# Mutating an antibody Fv against a Thiomicrospira cupin domain-containing protein

Target (possibly one domain of the protein): MARIEVRSDMTEQERIEKRVPHWPVWEKGVSVFPWFYEFEENCYIVEGEAIVMGGGMEPITIKAGDFVTFEEGLTCRWEITQPLKKHYQLG

Starting Fv, numbered sequentially along each chain: VH: QVQLVQSGAEVKKPGSSVKVSCKASGGDFIDGSVSWVRQAPGQGLEWMGGIQLIYGITNYAQKFQGRVTITADESTSTAYMELSSLRSEDTAVYYCARIVVSDGGSHLIVWGQGTTVTVSS VL: QSVLTQPPSVSEAPRQRVTISCSGSSSNIGSKNINWYQQLPGKAPKLLIYYNNQRASGVSDRFSGSKSGTSASLAISGLQSEDEADYYCAASVGKLVTVVFGGGTQLTVL

Modelled complex:
């Protein structure tokens, strides 16, 4: 079963070491949409808030400051509750 | 549920370009990827490239790098494949295929009906 | 670049069982899910098996798939003349939307 891992404790230095600021950026306004992860995704939430549901899991809230890993094969639904900006890396 | 309908057959001269469309209906357009696959007469399936719809990220088979461009228009639920500098060896049936998500996490690949492109002088 | 290798052709008598092999590497079969497609003469390919061993909706239980190590197999039992077709294995490879097809196997029911 694919899972979501959330870290809320990642420091700025750790983000620089992972080269997060060099990852591509994605932005989305308040909305609801499905999402399927064909590949693993790592992302860092810069702004906003969303609730992610599915995969037999309890709903997970993600927000600015979180580093989130979505496992390959995850089928979920996103509800963006505050306009969201993130850096992401596939693979 | 999800259906892919491709544009009609084309006859092209060497050196020209062709753009094939692939329109999706019956499911969410942005929840997967679209691949383009061709099949020359009597030959097997050949992957040309694809687009990950959420981020618009493209990847192309090395053989077609520089000649193929794959795009998508979310507002019309349509993906496009354009192949330039056509040669007789590009005569083939061109298919689009899509990974779609169903309830329960199932993964289903849906194929368009194919578009015959004939390149002849 | 890893290649998926299939026998060019297989044949078997009606009502018998046949297997079609798909050999690859740790970077495709070993780490990725395998789909199987049937292509009847003059038709677009049709999904038979996804996630290595799951039958697509409407596909007979005469079709089954398996994967072990760097090899995958499609088995067809109770062969019928309508099973005469080309069969392809496929895998996603690499970090982006990249698909590799096997060369295809022509099944003849004699």
């Amino acid at each position: 079963m694919a899972r979501i891992e959330v870290r809320s404790d990642m420091t700025e230095q750790e983000r620089i070491e992972k080269r997060v600021p060099h990852w591509p950026v994605w932005e989305k306004g308040v909305s609801v949409f499905p999402w399927f992860y064909e590949f693993e995704e790592n992302c860092y939430i810069v702004e906003g808030e969303a609730i992610v549901m599915g995969g037999g899991m309890e709903p997970i809230t993600i927000k600015a400051g979180d580093f989130v890993t979505f496992e390959e094969g995850l089928t979920c639904r996103w509800e963006i509750t505050q306009p969201l900006k993130k850096h992401y890396q596939l693979g | 549920q999800v259906q892919l309908v491709q544009s009609g057959a084309e006859v092209k001269k060497p050196g020209s370009s062709v753009k094939v469309s692939c329109k999706a209906s019956g499911g969410d357009f942005i929840d997967g990827s679209v691949s383009w696959v061709r099949q020359a007469p009597g030959q097997g399936l050949e992957w040309m490239g694809g687009i990950q719809l959420i981020y618009g990220i493209t990847n192309y088979a090395q053989k077609f790098q520089g000649r193929v461009t794959i795009t998508a228009d979310e507002s019309t639920s349509t993906a496009y494949m354009e192949l330039s500098s056509l040669r007789s060896e590009d005569t083939a049936v061109y298919y689009c295929a899509r990974i779609v998500v169903s309830d329960g996490g199932s993964h289903l690949i849906v194929w368009g009906q194919g578009t015959t492109v004939t390149v002849s002088s | 670049q890893s290649v998926l290798t299939q026998p060019p052709s297989v044949s078997e008598a009606p009502r018998q069982r046949v297997t079609i092999s798909c050999s690859g590497s740790s970077s495709n079969i070993g780490s990725k899910n395998i789909n199987w497609y049937q292509q009847l003469p003059g038709k677009a390919p049709k999904l038979l098996i996804y996630y290595n061993n799951q039958r697509a909706s409407g596909v007979s239980d005469r079709f089954s798939g398996s994967k072990s190590g760097t090899s995958a197999s499609l088995a067809i039992s109770g062969l019928q003349s309508e099973d005469e077709a080309d069969y392809y294995c496929a895998a996603s490879v690499g970090k982006l939307v990249t698909v590799v097809f096997g060369g295809g196997t022509q099944l003849t029911v004699l």

All structures and binding effects here are inferred by computation, and none has been measured.

## Candidate 1

Heavy-chain G105L, in CDR-H3, is predicted to enhance binding. Glycine has no steady target contact, whereas leucine rests against target T75, which heavy-chain V101 stops touching. The added nonpolar surface probably covers this strand residue better. The candidate becomes the parent sequence.

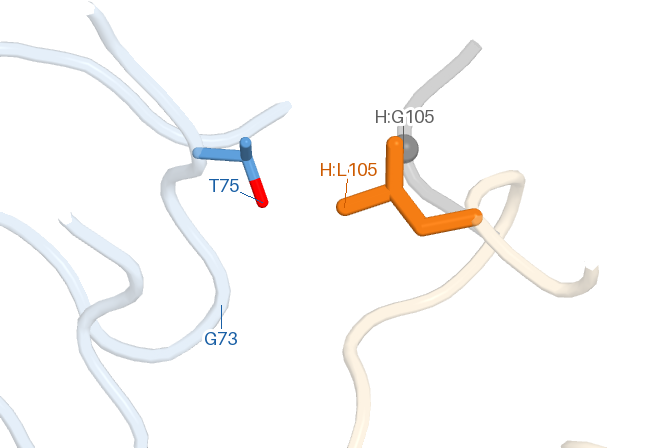
Heavy-chain G105L near target G73 and T75, with the old residue gray, the new one orange and target residues blue. In every panel, a dashed line is a polar contact in that particular model; the description keeps to bonds found in a majority of the models.

## Candidate 2

With heavy-chain Q52S + V100Y in the binder, predicted affinity falls sharply. In the parent, Q52 (CDR-H2) has no regular partner and V100 (CDR-H3) lies against target E38. The variant cannot be placed reliably on the target. Tyrosine may be too bulky beside E38, but serine could share the blame. Neither mutation is kept.

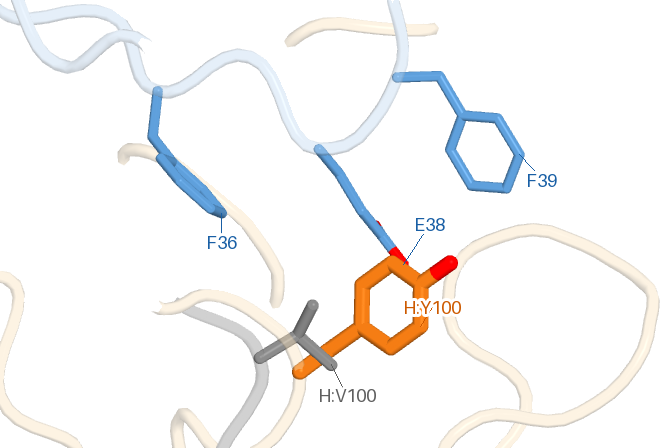
Heavy-chain V100Y, overlaid on the parent's pose, with target F36, E38 and F39.

## Candidate 3

For heavy-chain D28I + light-chain L96R, the computed verdict is a loss. Heavy-chain position 28 (CDR-H1) touches target P34 with either side chain. In CDR-L3, arginine gives up leucine's contacts with target E38 and F39 and forms no salt bridge in return. That may explain the loss, though the mutations are not tested separately. The parent stays.

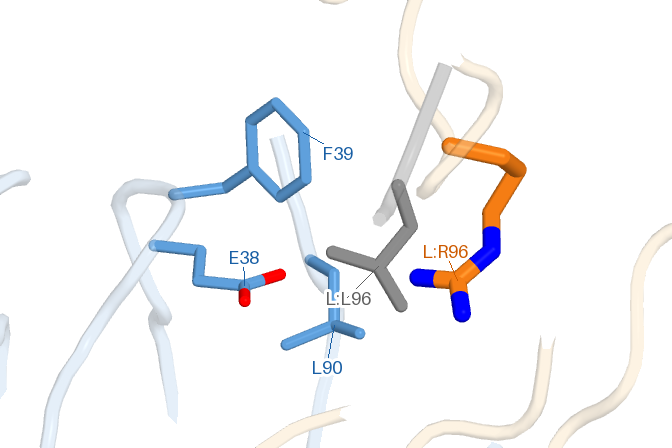
Light-chain L96R with target E38, F39 and L90.

## Candidate 4

Heavy-chain L108Q + light-chain T98P is probably neutral for predicted binding. Neither position, in CDR-H3 and CDR-L3 respectively, engages the target before or after. Elsewhere, heavy-chain I99 and V101 reach target F36 and T75, and light-chain V93 reaches target F39, with no net benefit. The pair is dropped.

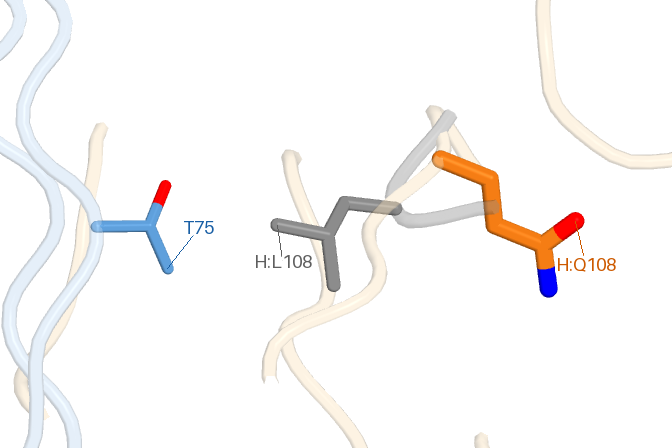
Heavy-chain L108Q with target T75.

## Candidate 5

In modelled binding, the heavy-chain Y55W + L108Y variant badly underperforms the parent sequence. Y55, in CDR-H2, nestles among target W26, W35, E41, Y88 and L90 and hydrogen-bonds to target E41 and K86, while L108 has no lasting contact. No dependable complex emerges for the variant. Tryptophan is larger and lacks the hydroxyl, so it is the likelier cause. Both mutations are discarded.

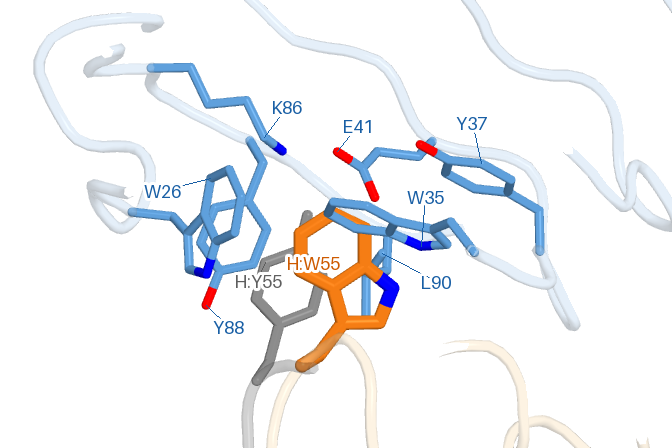
Heavy-chain Y55W, overlaid on the parent's pose, with target W26, W35, Y37, E41, K86, Y88 and L90.

## Candidate 6

The prediction for heavy-chain D31L + I54M + I99T is enhanced binding. In CDR-H1, position 31 trades aspartate's contact with target P34 for leucine's with target F33. In CDR-H2, methionine keeps isoleucine's contacts with target W26 and W35, adds F33 and makes a backbone hydrogen bond to W26. Position 99 (CDR-H3) has no steady contact either way.

The pose shifts: heavy-chain V101 gains target W35, Y55 loses it, and L105 leaves target T75. Leucine and flexible methionine plausibly suit this aromatic patch, though no single mutation can be credited. All three carry forward.

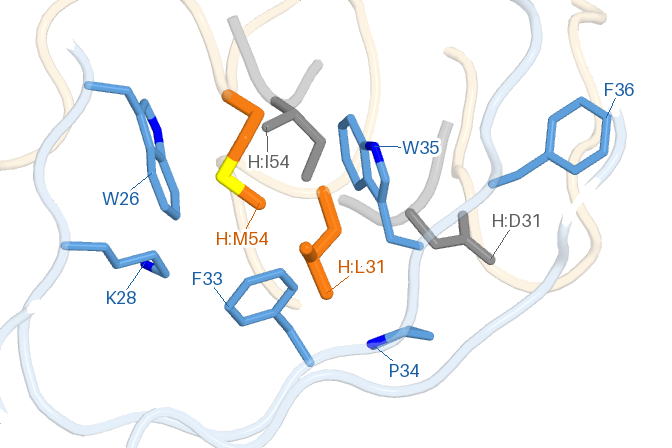
Heavy-chain I54M and D31L with target W26, K28, F33, P34, W35 and F36.

## Candidate 7

Putting heavy-chain S102E + light-chain G94S into the binder lowers predicted affinity. Heavy-chain position 102 (CDR-H3) stays clear of the target, and the faint contact between light-chain G94 (CDR-L3) and target F39 disappears. The binder repositions, separating heavy-chain L31 from target F33 and V101 from target W35. These indirect losses may account for the drop. The parent is retained.

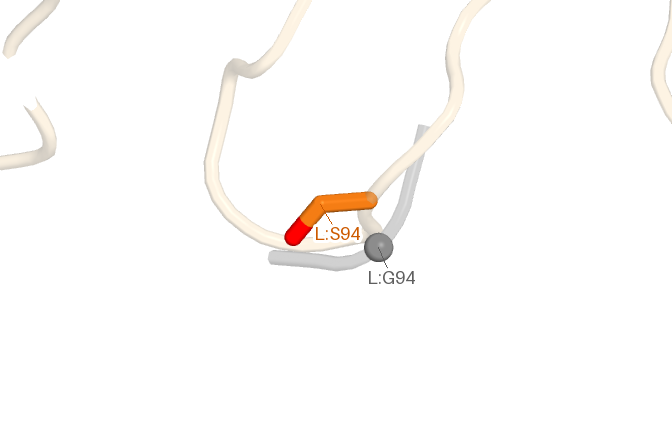
Light-chain G94S, with no target residue close enough to draw.

## Candidate 8

Light-chain K32H comes out neutral in the computation. Neither lysine nor histidine at this CDR-L1 position makes steady contact with the target, consistent with so little change. K32 stays.

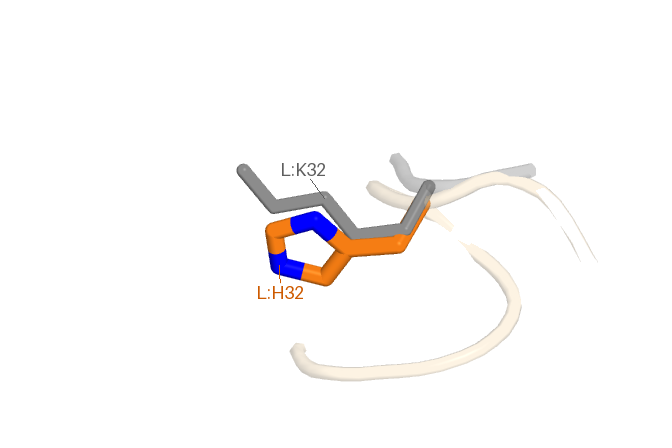
Light-chain K32H, with the parent overlaid on the new pose and no target residue within drawing range.

## Candidate 9

Heavy-chain L31R + light-chain K95F + L96G is expected to give a much worse binder. In the parent, heavy-chain L31 leans on target F33, light-chain K95 (CDR-L3) grazes target F39, and light-chain L96 meets target E38 and F39. The variant's position on the target is uncertain. Replacing both leucines may strip nonpolar cover from separate aromatic sites, although phenylalanine could also interfere. None is adopted.

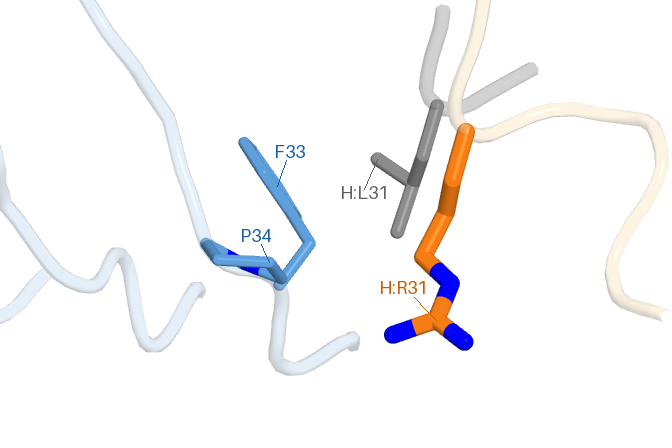
Heavy-chain L31R, overlaid on the parent's pose, with target F33 and P34.

## Candidate 10

Predicted binding of the heavy-chain Y55F + V101T + G104R variant falls far short of the parent's. Phenylalanine lacks the hydroxyl through which Y55 bonds to target E41 and K86. In CDR-H3, threonine adds polarity where V101 meets target W35, and arginine adds bulk where G104 brushes target F36. With no trustworthy pose, the cause is unresolved, but both Y55 replacements remove the hydroxyl and accompany large losses. The parent stands.

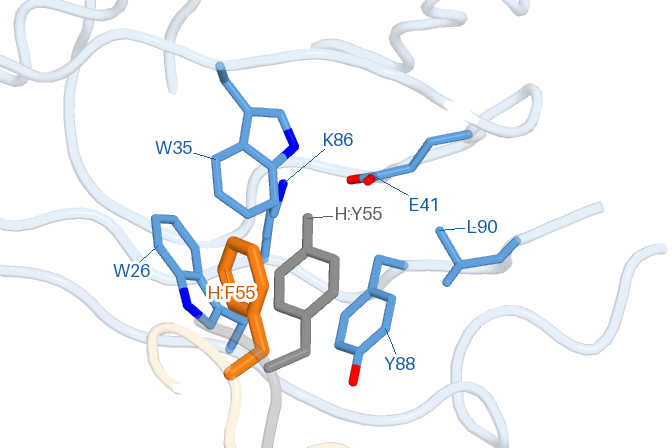
Heavy-chain Y55F, overlaid on the parent's pose, with target W26, W35, E41, K86, Y88 and L90.

## Candidate 11

For light-chain L96T + V97L, the predicted call is stronger binding. Position 96 releases target E38 and F39, while position 97, previously unengaged, now sits against target F39 and L90. In the shifted pose, heavy-chain T99 gains target F36, and heavy-chain V101 and L105 gain target T75. L96 is therefore replaceable, perhaps because the neighbouring leucine takes over at F39, a compensation candidates 3 and 9 lack. Both mutations join the parent.

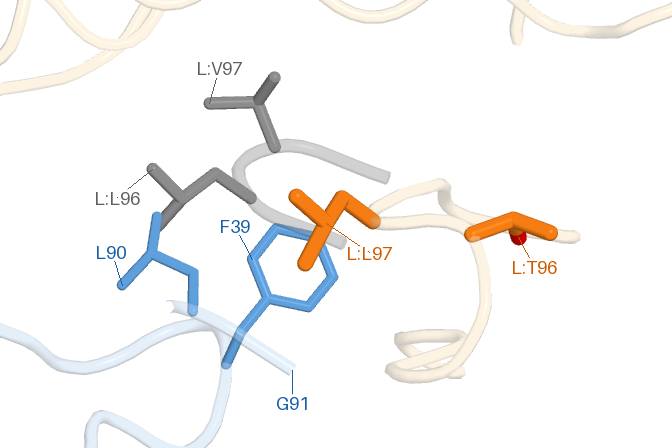
Light-chain V97L and L96T, with the parent overlaid on the new pose, near target F39, L90 and G91.

## Candidate 12

When light-chain S92N + V93E + V99R goes into CDR-L3, modelled affinity rises. Asparagine retains serine's contact with target F39 and adds hydrogen bonds to target E72 and the backbone of target E38. Position 93 loses a marginal touch on F39, and position 99 only skims E38 before and after.

Heavy-chain S33 gains a hydrogen bond to target E38, light-chain K32 reaches target E72, and heavy-chain Q52 loosens from target W35. Hydrogen-bond donors probably suit these acidic loops, though the mutations are not isolated. All three are kept.

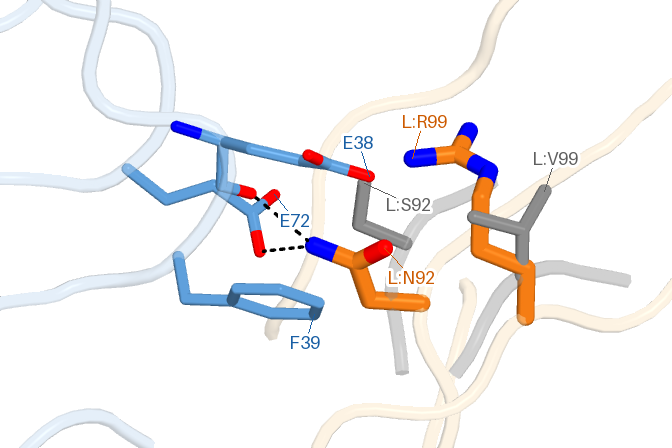
Light-chain S92N and V99R with target E38, F39 and E72.

## Candidate 13

The computed verdict on heavy-chain Q52I + S106R is a gain. Glutamine only grazes target W35, E38 and F39, whereas isoleucine settles against W35 and F39. In CDR-H3, previously unengaged position 106 now just reaches target T75, which heavy-chain L105 leaves. A branched hydrophobe against aromatic rings is the more plausible source of the gain. This becomes the parent sequence.

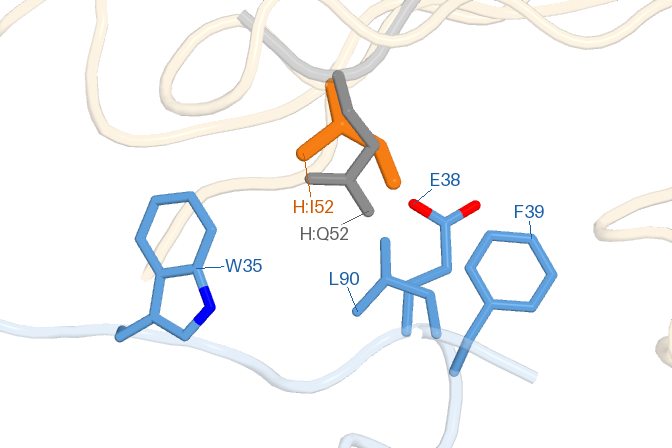
Heavy-chain Q52I with target W35, E38, F39 and L90.

## Candidate 14

Heavy-chain M54N + light-chain N33D is predicted to make a far weaker binder. Shorter, polar asparagine keeps only target W35 of methionine's W26, F33 and W35 contacts. Heavy-chain I52 also loses W35, although L105 regains target T75. In CDR-L1, N33 hydrogen-bonds to both the side chain and backbone of target E72. Aspartate retains only the bond from its own backbone and sets a negative charge beside that glutamate. Either mutation could be costly, and neither is kept.

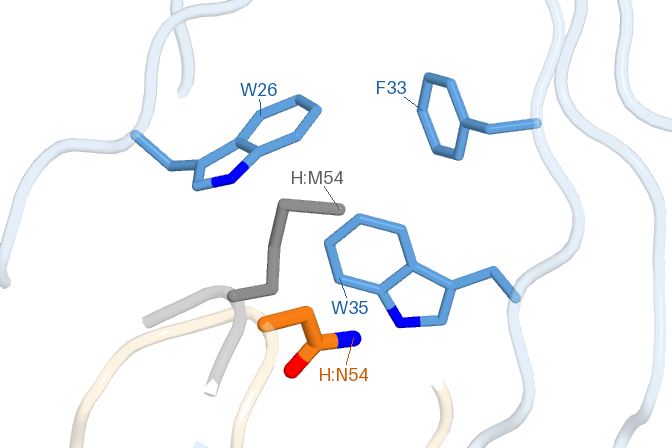
Heavy-chain M54N with target W26, F33 and W35.

## Candidate 15

The light-chain K32H variant, now built on the current parent, roughly matches it in predicted binding. Lysine lies against target E72, and histidine keeps that contact while adding a hydrogen bond. Losing the positive charge may offset the new bond. The parent is unchanged.

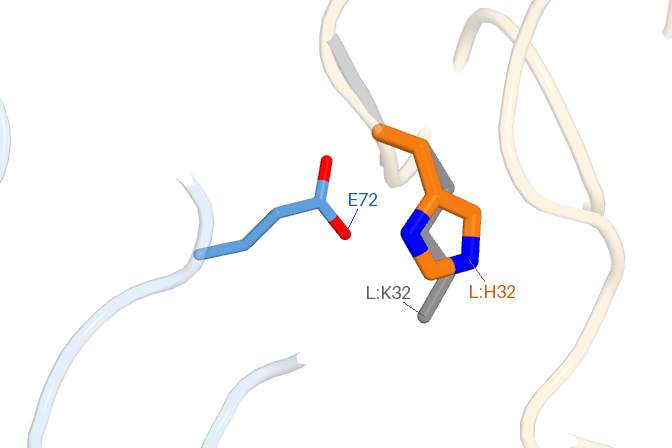
Light-chain K32H with target E72.

## Resulting design

Candidate 13 is the best overall: VH: QVQLVQSGAEVKKPGSSVKVSCKASGGDFILGSVSWVRQAPGQGLEWMGGIILMYGITNYAQKFQGRVTITADESTSTAYMELSSLRSEDTAVYYCARTVVSDGLRHLIVWGQGTTVTVSS VL: QSVLTQPPSVSEAPRQRVTISCSGSSSNIGSKNINWYQQLPGKAPKLLIYYNNQRASGVSDRFSGSKSGTSASLAISGLQSEDEADYYCAANEGKTLTRVFGGGTQLTVL

It carries heavy-chain D31L + Q52I + I54M + I99T + G105L + S106R and light-chain S92N + V93E + L96T + V97L + V99R. Its predicted binding is far better than the starting design's, and its interface is modelled with confidence.

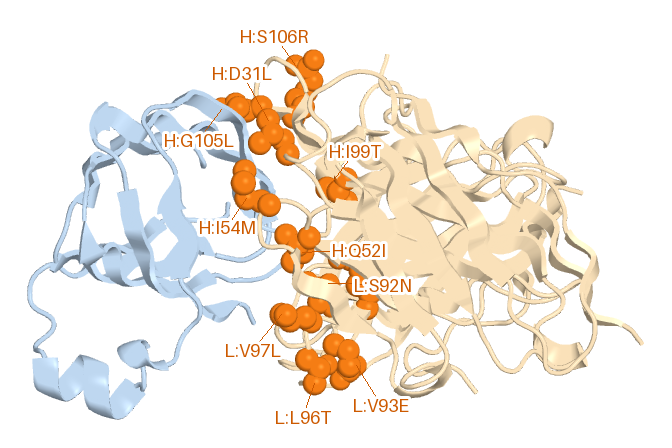
The final complex, with the target pale blue, the binder pale orange and side chains differing from the start as orange spheres.

## What the target wants

The predictions favor tyrosine at heavy-chain 55, with its ring among target W26, Y88 and L90 and its hydroxyl bonded to target E41 and K86. They also favor nonpolar side chains over the target's aromatics: heavy-chain L31, I52, M54 and V101 across target W26, F33, W35, F36 and F39, and light-chain L97 against target F39 and L90. Heavy-chain L105, the only gain traced to a single mutation, ends up against target C76 and R77.

At the target's acidic loops, the models favor hydrogen-bond donors and positive charge. Light-chain N33 and N92 bond to target E72, while target E38 takes a hydrogen bond from heavy-chain S33 and, in the final model, a salt bridge from light-chain R99.

The predictions argue against replacing heavy-chain Y55, putting polar residues at heavy-chain 31 or 54, placing an acid beside target E72, or uncovering target F39 without a substitute. Each warning comes from combined mutations, so it remains an inference.